# Design review of a minibinder against CutA

The target is the divalent-cation tolerance protein CutA from Prosthecochloris.

Target sequence: MSDNTEVMCLVMTTVAGHEDAVRLSDIVLEQRLAACIHMIEIESCYRWKEKLCREREVQLMMKTTQESYPELEKLVREVHPYDLPEIIMVPVTAGSPPYLAWVRENVKR

Starting binder sequence: NRVREIIERLRRVFRMILDTARRARESLEAAIRSGGEDEDEDDRPFRASGPLSQFRVFMRILAVLLRRFARLIRELIRALQQ

The two are predicted to dock like this:
């Protein structure tokens, strides 16, 4: 695999609504810890205290570099509105070279 | 140019500060109306709920933004000295 594909990763977190999603995204983008953030409306289902819970949330998918992930995680933990925020990273193993380069150019070093 | 870029970033962060401060004030006002109690019906492990918890979240966000603003001010000063 090329060095470029090993640099990029996707980082996901979830918030309760659009206003929270925009605020968190603006903070992350302003600090250049992600190049792009997708906001996707989702319905979440999970079990809590033996109850089946359903709610609408907004998932943020952040395109960034693996090198920036520790700093991004720290920032998200600081500004996230949840007590236990979902913060997970998925490495990107392949992508189009011009797009991967664009991501690297738009994340701080 | 570099100075103009820093000024535009300062403007964006300042707007975020103003919005966050407004939301903190609104959350504090709501907490006062409820007698300082958060709602007890939201017991999910993921969410800070109720206006007092929301106030604390916005104050944390405000602290992050103020630190960022101060850093950008220092960058501006350095750019103007070149």
């Amino acid at each position: 695999m090329s060095d470029n594909t090993e640099v990029m990763c996707l980082v996901m977190t979830t918030v309760a609504g659009h206003e929270d999603a925009v605020r968190l995204s603006d903070i992350v983008l302003e600090q250049r810890l992600a190049a792009c953030i997708h906001m996707i409306e989702i319905e979440s289902c999970y079990r809590w205290k033996e109850k089946l819970c359903r709610e609408r949330e907004v998932q943020l998918m952040m395109k960034t570099t693996q090198e920036s992930y520790p700093e991004l995680e720290k920032l998200v933990r600081e500004v996230h509105p949840y007590d236990l925020p979902e913060i997970i990273m998925v490495p990107v193993t392949a992508g189009s070279p011009p797009y991967l380069a664009w991501v690297r150019e738009n994340v701080k070093r | 140019n570099r100075v103009r870029e820093i000024i535009e970033r300062l403007r964006r962060v300042f707007r975020m500060i103003l919005d966050t401060a407004r939301r903190a004030r609104e959350s504090l006002e709501a907490a006062i109306r409820s007698g300082g109690e958060d709602e007890d019906e939201d017991d999910r492990p993921f969410r800070a709920s109720g206006p007092l918890s929301q106030f604390r979240v916005f104050m944390r966000i405000l602290a992050v933004l103020l630190r960022r603003f101060a850093r950008l001010i220092r960058e501006l000063i350095r750019a103007l000295q070149q």

All structures and binding effects here are computed rather than measured, and they may be mistaken.

Candidate 1. The R9M/M16V mutant should bind the target far less avidly than the starting design, by prediction. On the binder's first helix, R9 forms a salt bridge with target E30 and hydrogen bonds to its backbone, whereas methionine only rests against it. The shorter V16 trades target D26 and E30 for R23 and I27. Contacts appear with target D20 and A16, but binder R60, V64 and R67 lose packing or charge pairing with target E78. That loosening may contribute, though the two mutations cannot be separated. The starting design stays the baseline.

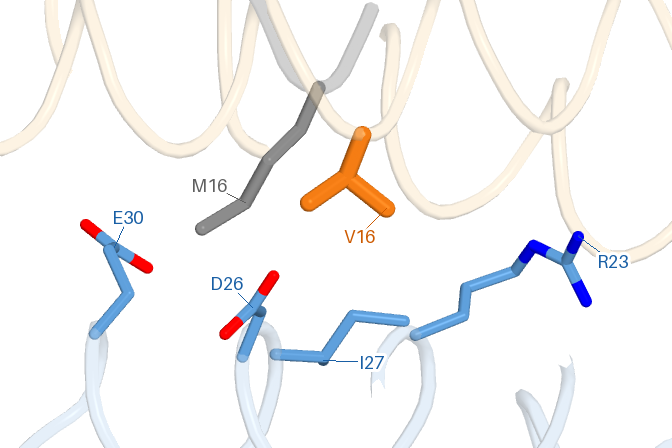
M16V with target R23, D26, I27 and E30, showing the old side chain in gray, the new one in orange and target residues in blue. Dashes in these pictures mark polar contacts in a single prediction; the description keeps to bonds found in a majority of the models.

Candidate 2. All told, the V57R/I61W variant is predicted to bind the target more weakly. On the binder's second helix, R57 keeps the contact with target P81 and pairs with D20, but brings positive charge near target R23. W61 spreads from target V79 onto R23, L24 and I27, while binder R60 stops packing against target E78. Repulsion or excess bulk may outweigh the added contact, and the baseline is unchanged.

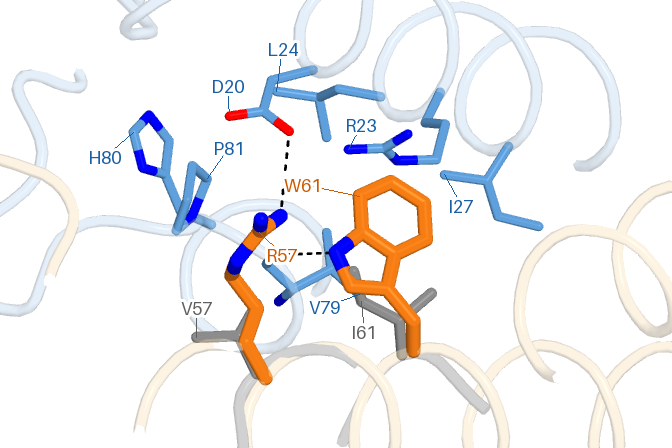
I61W and V57R among target residues including D20, R23, I27, V79 and P81.

Candidate 3. For the R44G/R60V variant, we'd expect binding to be much weaker than the baseline's. In the binder's loop, R44 hydrogen bonds to target Y46 and pairs with E55, while glycine only grazes target W48. On the second helix, valine still touches target E78 but cannot donate arginine's hydrogen bonds to the backbone of E78 and H80. Binder V64 also loses target E78. Either set of lost polar contacts could be responsible, and neither mutation is kept.

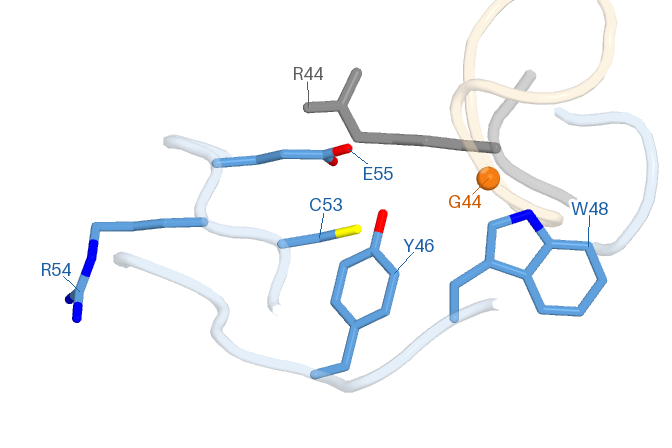
R44G beside target Y46, W48, C53, R54 and E55.

Candidate 4. The R68H mutant is expected to bind the target more avidly than the baseline. This second-helix position still lies against target E30 and Q31, with a hydrogen bond to E30 replacing the salt bridge. Binder R12 now pairs with target E30, while binder M16 loses contact with it. A plausible reading is that the smaller histidine leaves room for R12, so the glutamate keeps a charged partner and gains a neutral one. R68H enters the baseline.

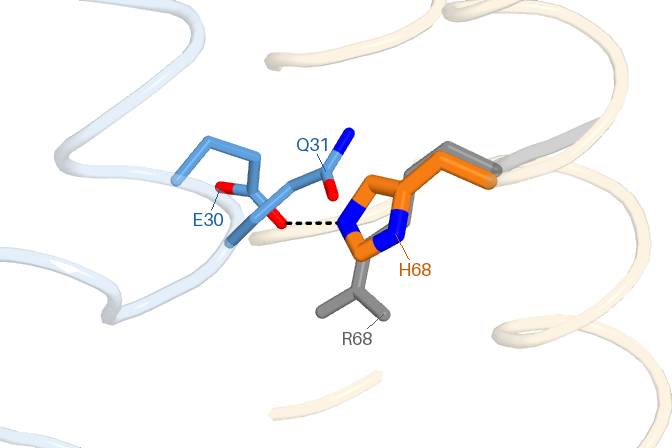
R68H beside target E30 and Q31.

Candidate 5. Overall, the E41D/V64M variant binds the target more weakly in the prediction. Binder loop position 41 has no lasting target contact with either side chain. On the second helix, M64 reaches target I27 and L75 and keeps E78 but gives up V79, and binder F46 loses its backbone hydrogen bond to target D83. Compact valine may fit this site better than a long, flexible chain, although V64M is not tested alone. Both mutations are dropped.

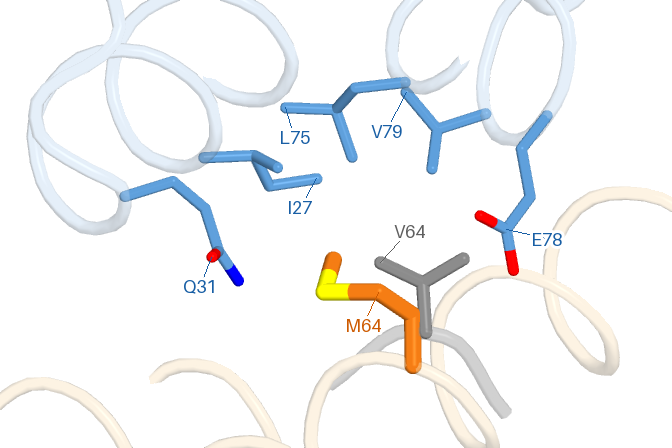
V64M with target I27, Q31, L75, E78 and V79.

Candidate 6. For R9K/R23Q/R60Q/I61F, we'd expect binding to be far weaker than the baseline's. Binder K9 only brushes target E30, which arginine holds by both side chain and backbone. Binder Q23 exchanges a salt bridge with target E19 for hydrogen bonds to target E19 and R23. Binder Q60 bonds to target E78 but lacks arginine's hold on the E78 and H80 backbone, and binder F61 extends from target V79 onto R23 and I27. Lost backbone bonds and aromatic bulk are both possible causes. The baseline stands.

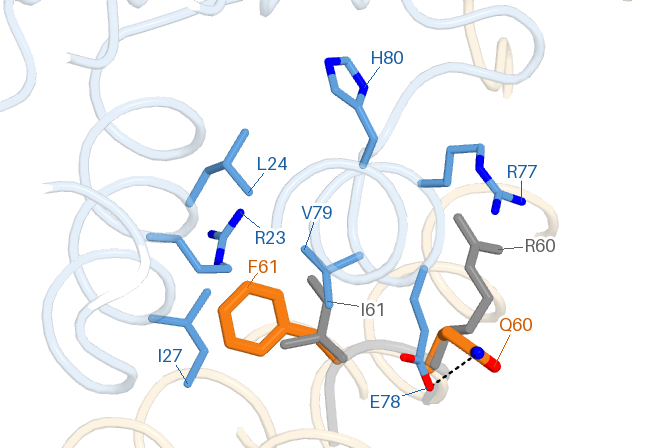
I61F and R60Q among target residues including R23, I27, E78, V79 and H80.

Candidate 7. The F46P mutant should, as modelled, bind the target about as the baseline does. In the binder's loop, F46 lies against target Y82 and L84 and shares a backbone hydrogen bond with D83. Proline gives these up and sits against target W48, and binder R44 loses its salt bridge to target E55. Proline packs well against aromatic rings, so the new contact may offset the losses. The baseline keeps F46.

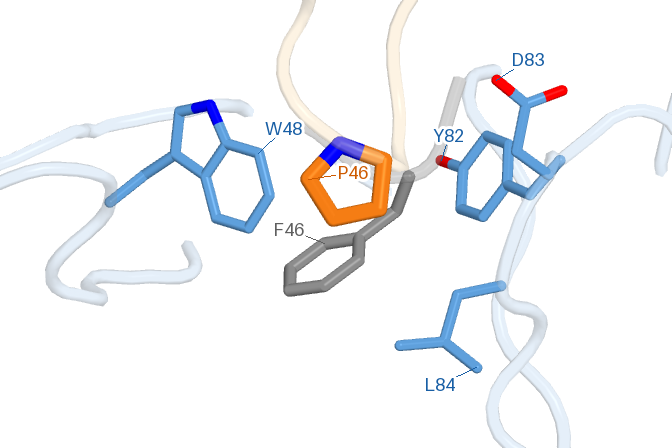
F46P with target W48, Y82, D83 and L84.

Candidate 8. All told, the R23E variant is predicted to bind the target much the same. Binder R23, on the first helix, pairs with target E19 while sitting near the target's own R23. Glutamate reverses this, pairing with target R23 while sitting near E19. Either charge meets both attraction and repulsion, which may explain the even result. The mutation is not adopted.

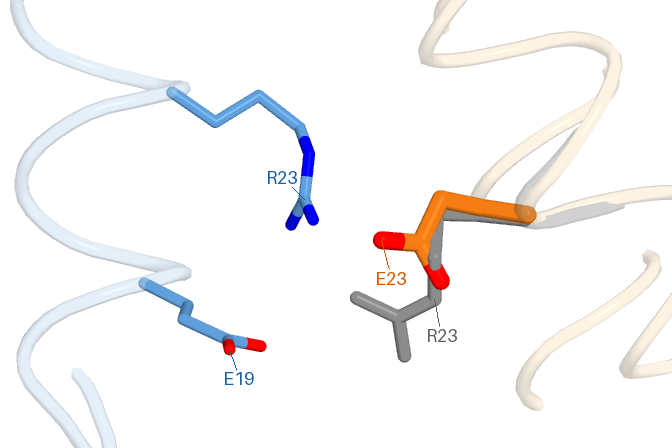
Binder mutation R23E beside target E19 and R23.

Candidate 9. For the F14Y/V57H/F58Y/H68R variant, we'd expect weaker binding than the baseline's. Binder position 14 has no steady target contact either way, H57 still meets target P81, and Y58 retains little of phenylalanine's packing against target R23. Restoring binder R68 brings back its salt bridge to target E30 and the M16 contact there, while binder R12 loses its pairing. This mirrors candidate 4, so the reversion probably contributes, though the other mutations may too. None is carried forward.

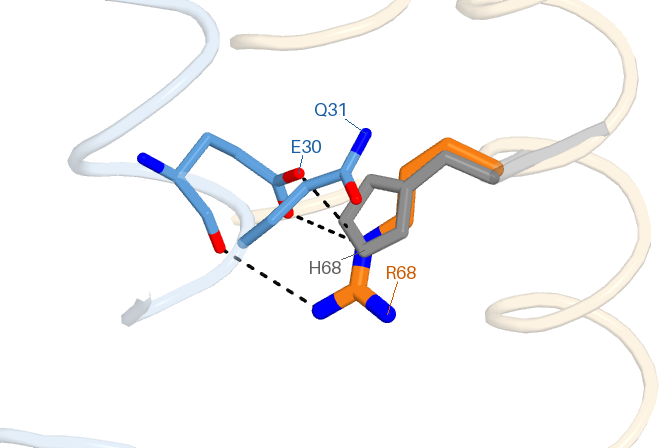
H68R beside target E30 and Q31.

Candidate 10. The Q54R/V57L mutant is predicted to bind the target more avidly than the baseline. On the binder's second helix, Q54 has no stable partner, but arginine reaches target D20 to form a salt bridge, despite nearby target R23. L57 keeps the contact with target P81 using a slightly larger aliphatic group. Unlike candidate 2, this arrangement engages D20 while leaving a nonpolar residue against P81, which may be its advantage. Both mutations join the baseline, with their separate contributions unknown.

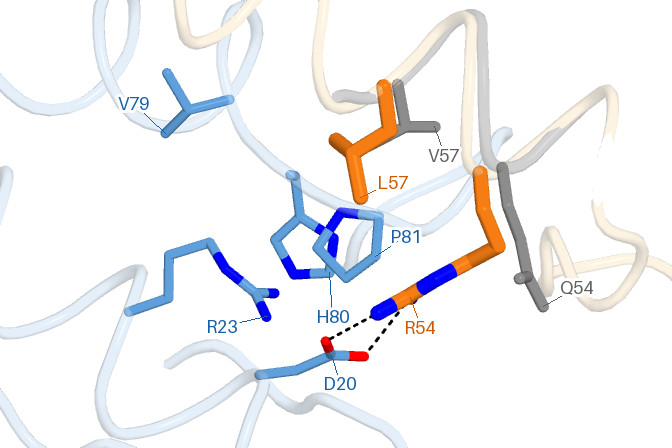
V57L and Q54R with target D20, R23, V79, H80 and P81.

Candidate 11. Taken together, R23S/R44H/F46P/A63R gives stronger predicted binding. Binder S23 gives up the salt bridge to target E19 but also ends the repulsion with target R23. In the binder's loop, H44 trades the pairing with target E55 for a backbone hydrogen bond to target W48, and P46 lies against W48 and D83, this time keeping the backbone bond to D83. Binder R63 finds no steady partner, while binder M16 and A48 gain packing against target E30 and P81, respectively. Since F46P alone is neutral on an earlier baseline, the loop mutations may cooperate, but the source of the gain is not isolated. All four are carried forward.

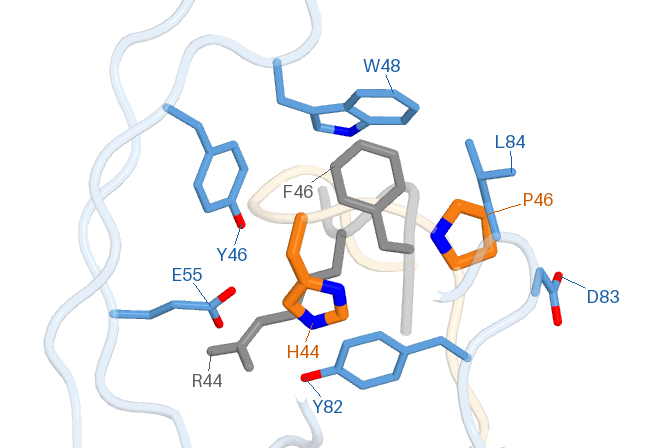
F46P and R44H with target Y46, W48, E55, Y82, D83 and L84.

Candidate 12. For the R12T/G36L/D43E/F58D variant, we'd expect binding on par with the baseline's. Binder T12 cannot keep the salt bridge to target E30, and binder H68 loses its packing there. Binder D58 replaces aromatic contact with target R23 by a salt bridge, and binder L57 gains target V79. The loop mutations at 36 and 43 have little or no contact with the target. Gains and losses may cancel, and the baseline is retained.

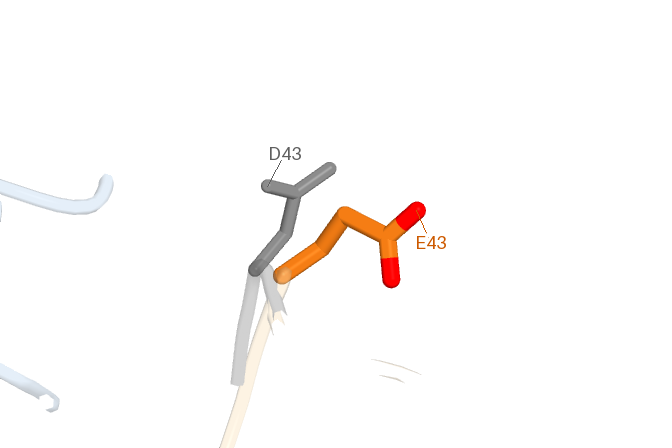
D43E in the binder, with no target residue near enough to be drawn.

Candidate 13. The P45L/L57T/L65A/R67N mutant should bind less avidly than the baseline, according to the prediction. Binder L45 still meets target Y46 and W48, and binder T57 still meets target P81. A65 loses a faint contact with target I27, and the short, neutral N67 loses the salt bridge to target E78. The binder also sheds the H44 bond to target W48 and the packing of P46 and M16 against target D83 and E30. The cost could lie in either helix or the loop, and none of the mutations is kept.

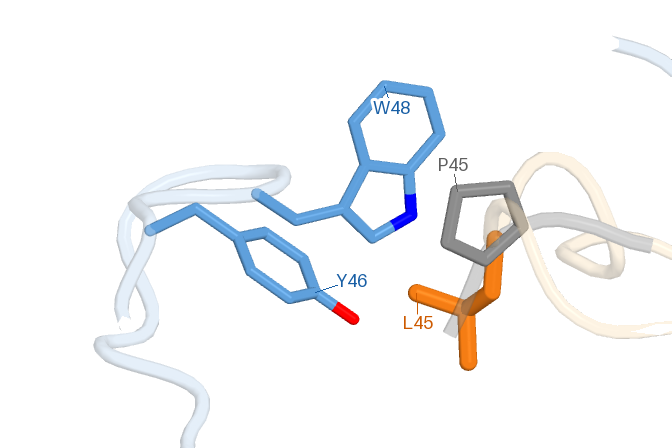
P45L beside target Y46 and W48.

Candidate 14. All told, the H68Y/R71K variant has about the same computed binding as the baseline. Binder Y68 stays against target E30 and Q31, now hydrogen bonding to the E30 backbone, and K71 loses a glancing contact with target Q31. Binder R9 gives up its backbone bond and salt bridge to target E30, while binder R12 gains packing there. Tyrosine may be taking over part of R9's role. The baseline does not change.

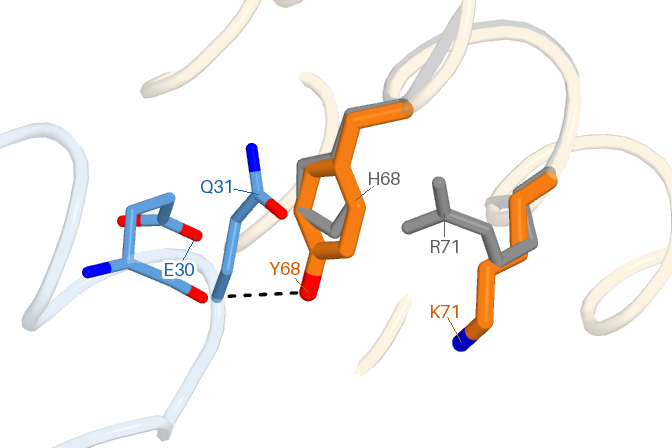
H68Y and R71K beside target E30 and Q31.

Candidate 15. For D43E alone, we'd expect binding to roughly match the baseline's. Either acid at this binder loop position only skims target Y46, W48 and C53, which probably explains why its length matters little. Binder E41 gains a backbone hydrogen bond to target W48 without evident benefit. D43 stays.

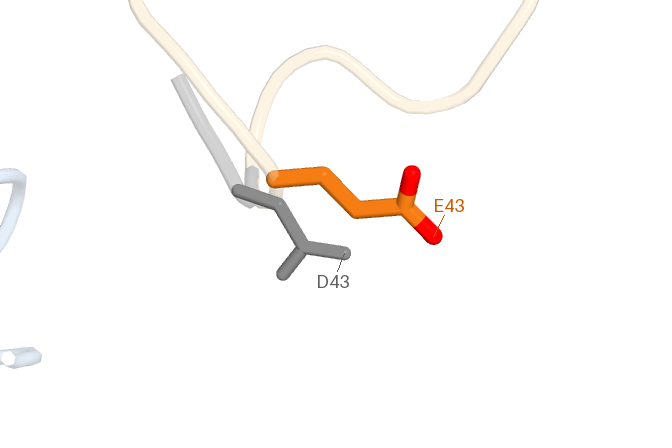
D43E, with no target residue within drawing range.

Candidate 16. The E5D mutant is expected to bind the target much as the baseline does. E5, early in the binder's first helix, makes only marginal contact with target R32, and the shorter aspartate makes no steady contact. The position appears peripheral, and the mutation is left out.

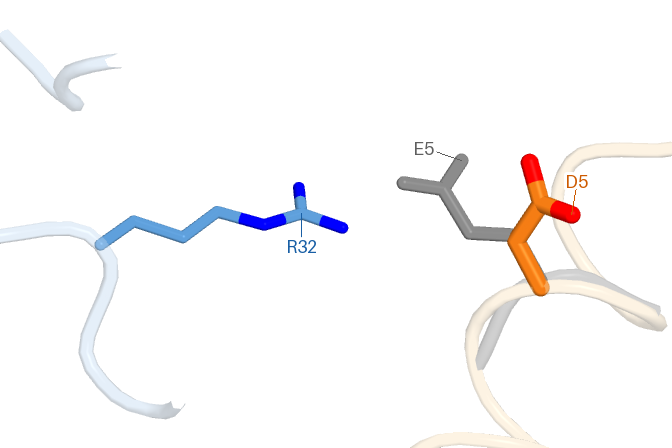
E5D near target R32.

Candidate 17. On balance, the P45V variant is predicted to bind the target about equally well. In the binder's loop, valine keeps proline's contacts with target Y46 and W48 and adds Y82, while binder R47 picks up target A16. This aromatic patch seems to accept either small nonpolar residue, but the contacts do not explain why the additions bring no gain. P45 stays.

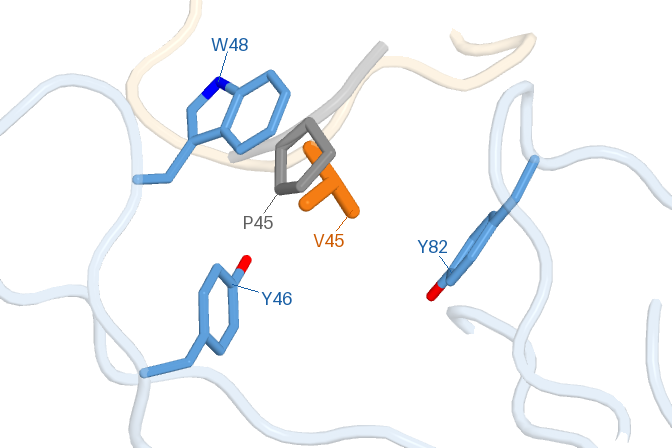
P45V with target Y46, W48 and Y82.

The best design overall is candidate 11, which carries R23S/R44H/F46P/Q54R/V57L/A63R/R68H and is predicted to bind far more strongly than the starting design, with a confidently modelled interface.

Final binder sequence: NRVREIIERLRRVFRMILDTARSARESLEAAIRSGGEDEDEDDHPPRASGPLSRFRLFMRILRVLLRHFARLIRELIRALQQ

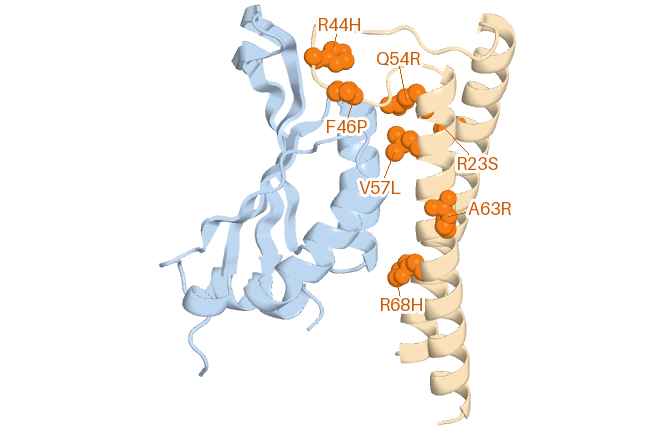
The final complex, with the target in pale blue, the binder in pale orange and side chains that differ from the start as orange spheres.

The predictions favor a binder that meets the target's acidic residues with arginines and hydrogen-bond donors. Target E30 is surrounded by binder R9, R12 and H68, with V13 and M16 packed alongside. Histidine over arginine at 68 is the only gain traced to a single mutation, and tyrosine there appears tolerated. Binder R54 pairs with target D20, binder R67 pairs with target E78, and binder R60 holds the target backbone at E78 and H80. Every candidate that replaces R9, R60 or R67 has weaker predicted binding, though each carries other mutations.

Around target V79 and P81, the predictions favor moderate aliphatic side chains: binder L57, I61 and V64. Candidates with an aromatic at 61, methionine at 64 or a polar residue at 57 all fare worse, again in combination, so these are choices to avoid even when they touch more of the target. Binder position 23 faces mixed charges and shows no preference between arginine and glutamate, and the best design has a small neutral residue there.

In the binder's loop, the favored arrangement combines compact nonpolar residues at 45 and 46, set against target Y46 and W48, with backbone hydrogen bonds from binder H44, P46 and A48 to target W48, D83 and P81. Binder D42 and R47 flank these with salt bridges to target K49 and E55. Swapping one acid for another at binder positions 5 and 43 offers no predicted gain.